A lone histidine sits among the isoleucines and valines that line a sheet of bacterial holo-[acyl-carrier-protein] synthase, the target of this 65-residue minibinder.

Target sequence: MIVGIGIDITEIDRIAKGWGRFGDRFARRILHPHEVVRMPAANPVAFLAGRFAVKEAAVKALGTGFSGGIGPRDIEVGVAPAGAPQLVLHGKAAARMEALGATRTHVSLTHGRDTAAAVVILES

Starting binder: SGNIVEIDERPDGSISVFGRINMKNAVAQLEYLINAIEKSDLPEDKKEIIKALLRDVIEEVKAAQ

Every structure and effect described here comes from a model's prediction and rating of the interface, and none is measured. All edits are to the binder.

## Mutant 1: positions 29 and 53

What does Q29I + L53R do? Predicted affinity falls, so the starting design stays. Binder Q29, in helix 1, hydrogen-bonds to the backbone of target I2, while L53, in helix 2, rests on target residues S108 to T110 and A117 to V119. The mutant cannot be placed reliably, so a lost hydrogen bond and a buried charge are only possible causes.

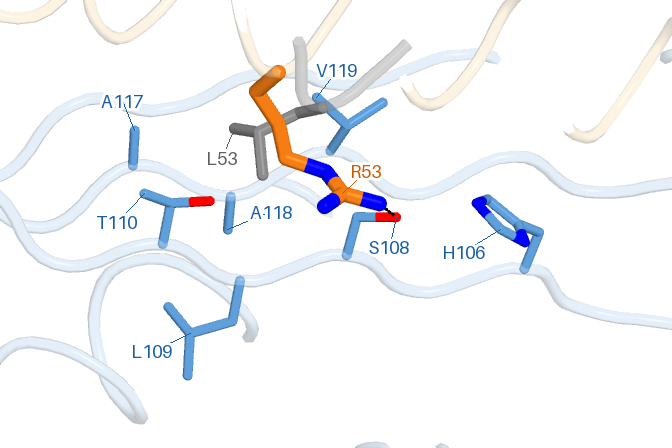
L53R near target H106, S108 to T110 and A117 to V119, with the old side chain gray, the new one orange and target residues blue. Each close-up shows one of several predicted models, with close polar atoms joined by dashes; the text counts only contacts that most of the models share.

## Mutant 2: positions 19 and 60

How does G19A + E60L fare? It ranks far better, and both edits are kept. In binder strand 2, glycine only grazes target I5, whereas A19 packs against it and forms a backbone hydrogen bond. Binder L60 meets target H106 as glutamate does, perhaps offering the ring a better nonpolar surface. Either edit could drive the gain.

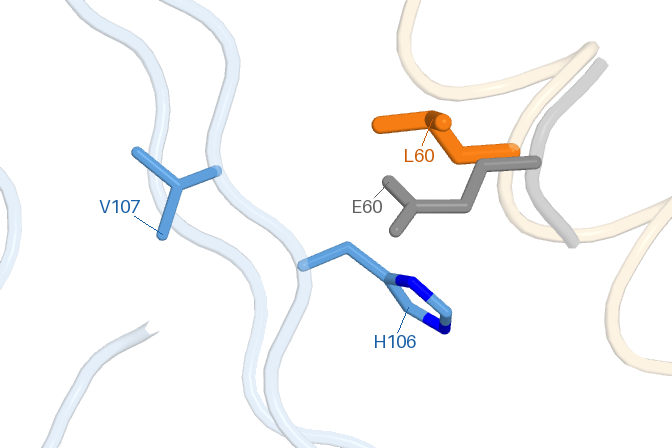
E60L beside target H106 and V107.

## Mutant 3: positions 20 and 53

What follows from R20H + L53A? By the model, this mutant is far less likely to bind, and it is dropped. Binder R20 lies near the like charge of target R96, while H20 has no stable partner. Binder A53 only brushes target S108 and V119, so lost leucine packing probably outweighs any relief from repulsion.

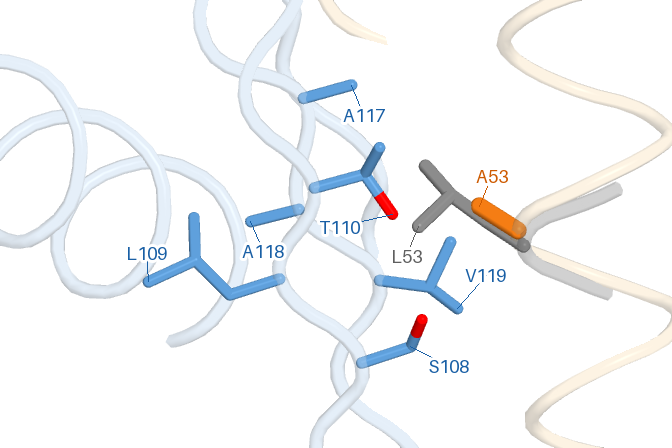
L53A over target S108 to T110 and A117 to V119.

## Mutant 4: positions 13 and 61

Where does G13N + V61L rank? Far below the best design so far, which stands. Binder N13 lies more fully against target E11 than glycine does, and L61 keeps valine's contact with target H106. However, binder V57 loses target V119 and I121, suggesting that added bulk shifts the fit.

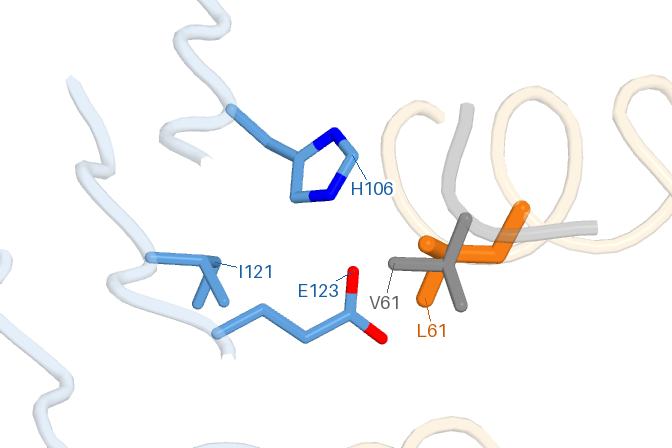
V61L with target H106, I121 and E123.

## Mutant 5: positions 15 and 26

What is the effect of I15V + A26S? Predicted affinity rises, and the pair carries forward. Binder V15 preserves isoleucine's backbone pairing and packing with target I9. Like alanine, binder S26 touches target I2, but it adds hydrogen bonds to target E123 and the backbone of M1 and I2. These plausibly explain the gain, though serine is never tested alone.

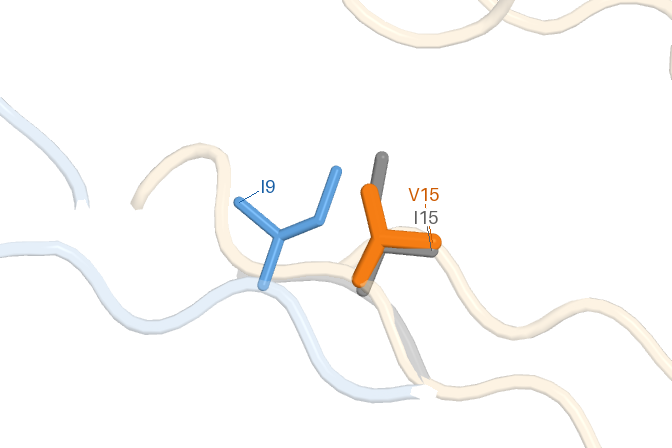
I15V next to target I9.

## Mutant 6: positions 26 and 33

How does S26R + L33I compare? It is computed to be highly unfavorable and is set aside. Binder R26 forms a salt bridge with target E123, but gives up serine's bonds to the target backbone and approaches the positive target R104. Binder I33 touches target I5 just as leucine does, making arginine the likelier cause.

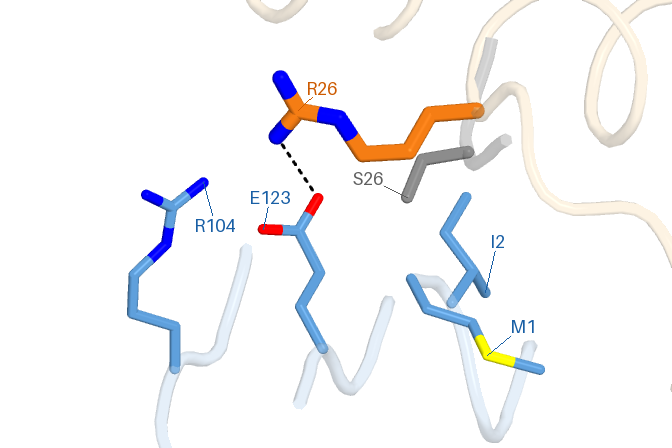
S26R among target M1, I2, R104 and E123.

## Mutant 7: positions 19 and 54

What happens with A19I + L54D? Predicted affinity falls steeply, and neither edit stays. Binder I19 extends alanine's contact with target I5 to I7. Binder L54 packs against that same I7, but D54 hardly reaches it. A carboxylate in such oily surroundings is probably costly, and isoleucine may also crowd the paired strands.

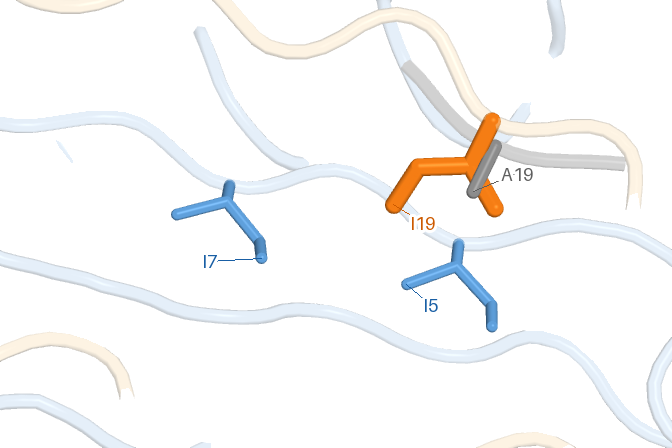
A19I against target I5 and I7.

## Mutant 8: positions 30 and 56

How is L30A + D56S rated? It ranks worse and is not kept. Binder L30 spans target I2 and I121, while alanine holds neither. Binder S56 retains aspartate's hydrogen bond to target S108. Binder S26 also loses its bonds to the target backbone, so the leucine may help seat helix 1.

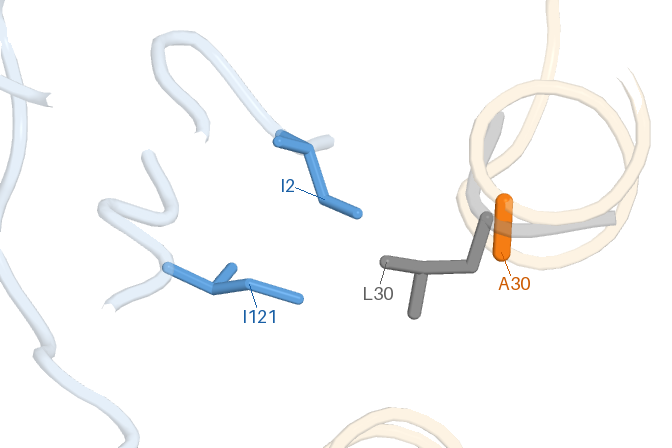
L30A with target I2 and I121.

## Mutant 9: positions 21 and 53

What comes of I21T + L53V? The model finds binding much less likely, so the best design so far is unchanged. In a binder loop, T21 loses isoleucine's faint contact with target I5. Binder V53 covers part of leucine's patch but misses target L109 and A118. Valine's shorter reach and poorer fit to helices may both matter.

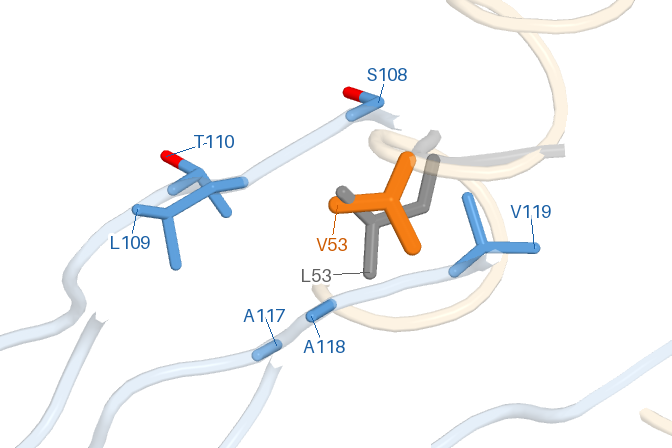
L53V facing target S108 to T110 and A117 to V119.

## Mutant 10: positions 13 and 14

Which way does G13P + S14V move the design? Predicted affinity drops sharply, and the pair is discarded. Binder G13 and S14 only skim target E11, with S14 also near target I9. The mutant's placement is uncertain, leaving no contacts to interpret. Proline restricts the backbone and might distort the start of strand 2.

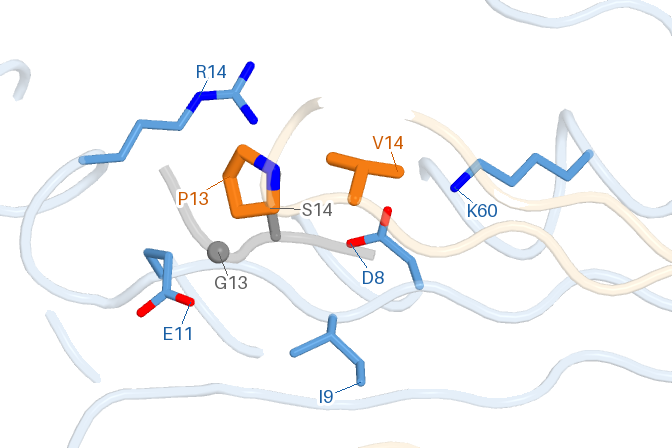
G13P + S14V near target D8, I9, E11, R14 and K60.

## Mutant 11: positions 33 and 57

What does L33S + V57G bring? It ranks better and becomes the best design so far. Binder L33 packs against target I5, and V57 against target V119 and I121, yet their replacements make only glancing contact. Meanwhile, binder L30 reaches target I5, binder A19 regains its backbone bond there, and binder S16 hydrogen-bonds to target D8. The direct contacts do not explain the gain, though smaller residues may let their neighbors settle closer.

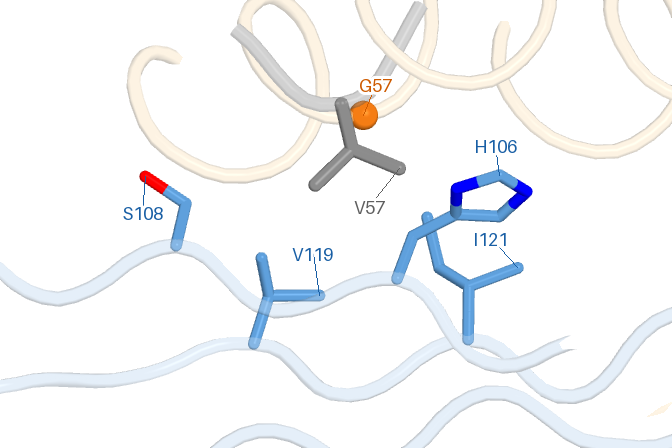
V57G opposite target H106, S108, V119 and I121.

## Mutant 12: positions 15 and 64

How does V15Q + A64Q turn out? The pair is computed to be strongly unfavorable and is left behind. Binder Q15 loses both the packing and the backbone bond that valine makes with target I9. Binder position 64 switches from target R104 to H106. Fraying of the strand pair seems the likelier problem.

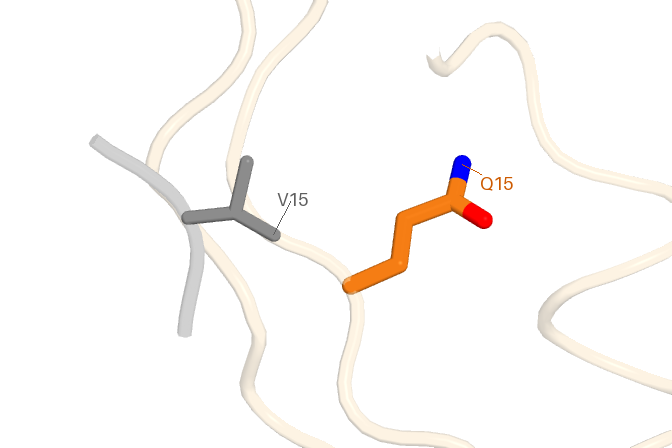
V15Q, with the old binder laid onto the new pose and no target residue close enough to draw.

## Mutant 13: positions 16 and 53

What results from S16F + L53M? It ranks far worse, so both edits are dropped. Binder F16 trades serine's hydrogen bond to target D8 for packing against target D8, E56 and K60, a charged patch that may suit a hydroxyl better. Binder M53 touches the same residues as leucine, although its flexibility could carry a cost.

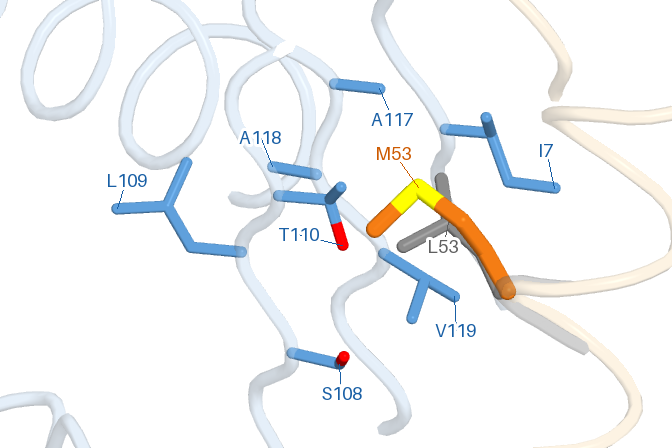
L53M with target I7, S108 to T110 and A117 to V119.

## Mutant 14: positions 19 and 20

Where does A19G + R20K lead? Predicted affinity declines, and the best design so far remains. Binder G19 keeps the backbone bond with target I5 but lacks alanine's packing. Binder R20, though near target R96, hydrogen-bonds to the backbone of target V3, whereas lysine finds no lasting contact. Either loss could be responsible.

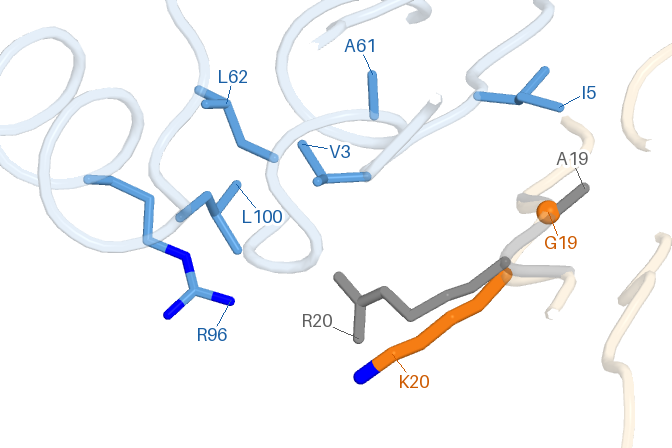
A19G + R20K near target V3, I5, A61, L62, R96 and L100.

## Mutant 15: positions 14 and 17

What does the model make of S14F + V17K? It rates the mutant far less likely to bind, and the edits are not retained. Binder S14 is peripheral, but V17 pairs its backbone with target I7 and packs against it. No dependable complex emerges for the mutant, so a mismatch between charged lysine and nonpolar I7 remains an inference.

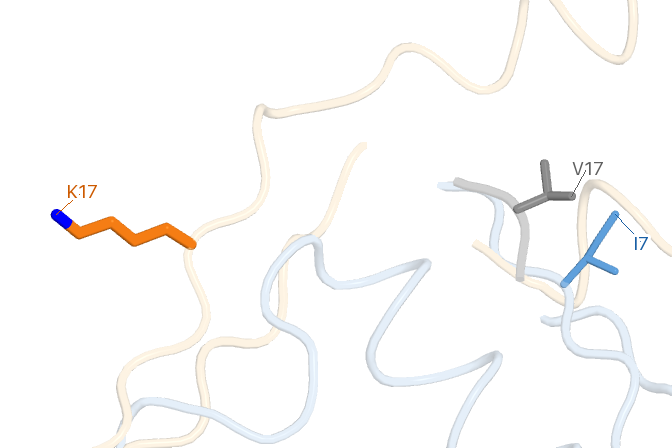
V17K beside target I7, with the mutant laid onto the earlier design's pose.

## Mutant 16: positions 12 and 13

How does D12K + G13V perform? It ranks much worse and is set aside. Binder D12, in a loop, lightly touches target E11 and R14, and binder G13 grazes E11. The model cannot settle on a position for this mutant. Lysine might repel target R14, or valine might strain a backbone shape that glycine allows.

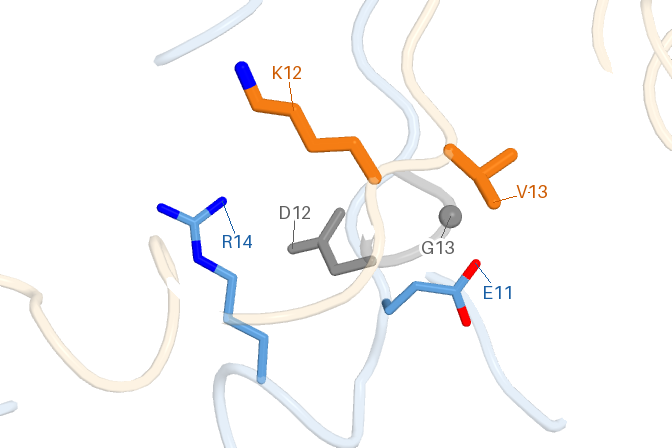
D12K + G13V near target E11 and R14, with the mutant laid onto the earlier design's pose.

## What this target wants

The best design overall is mutant 11, which carries I15V + G19A + A26S + L33S + V57G + E60L. It ranks far above the start, and its interface is predicted with confidence.

Final sequence: SGNIVEIDERPDGSVSVFARINMKNSVAQLEYSINAIEKSDLPEDKKEIIKALLRDGIELVKAAQ

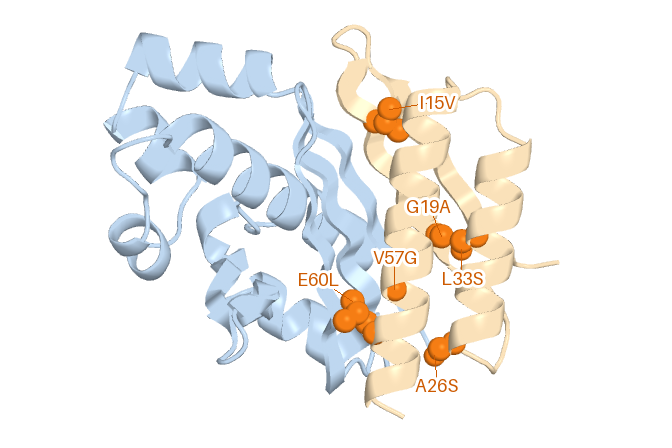
The whole final complex, with the target pale blue, the binder pale orange and side chains that differ from the start as orange spheres.

Because edits come in pairs, preferences at single positions are inferred. The predictions favor a binder strand that extends the target's sheet, with binder V15, V17 and A19 pairing with target I9, I7 and I5. Modest nonpolar side chains suit these positions. Alongside them, binder S16 offers a hydrogen bond to target D8, and binder R20 another to the backbone of target V3.

In helix 1, the model favors a small hydroxyl at 26 for the target's N-terminus and E123, and leucine at 30 for target I2, I5 and I121. In helix 2, it favors leucine at 53 over target S108 and A117 to V119, at 54 against target I7, and at 60 against target H106. Binder positions 33 and 57 can be small.

The predictions argue against charge at binder positions 17, 53 and 54, glutamine at 15, and bulk at 16, 19 or 26. They also favor keeping binder G13 and L53, since every mutant that replaces either ranks worse.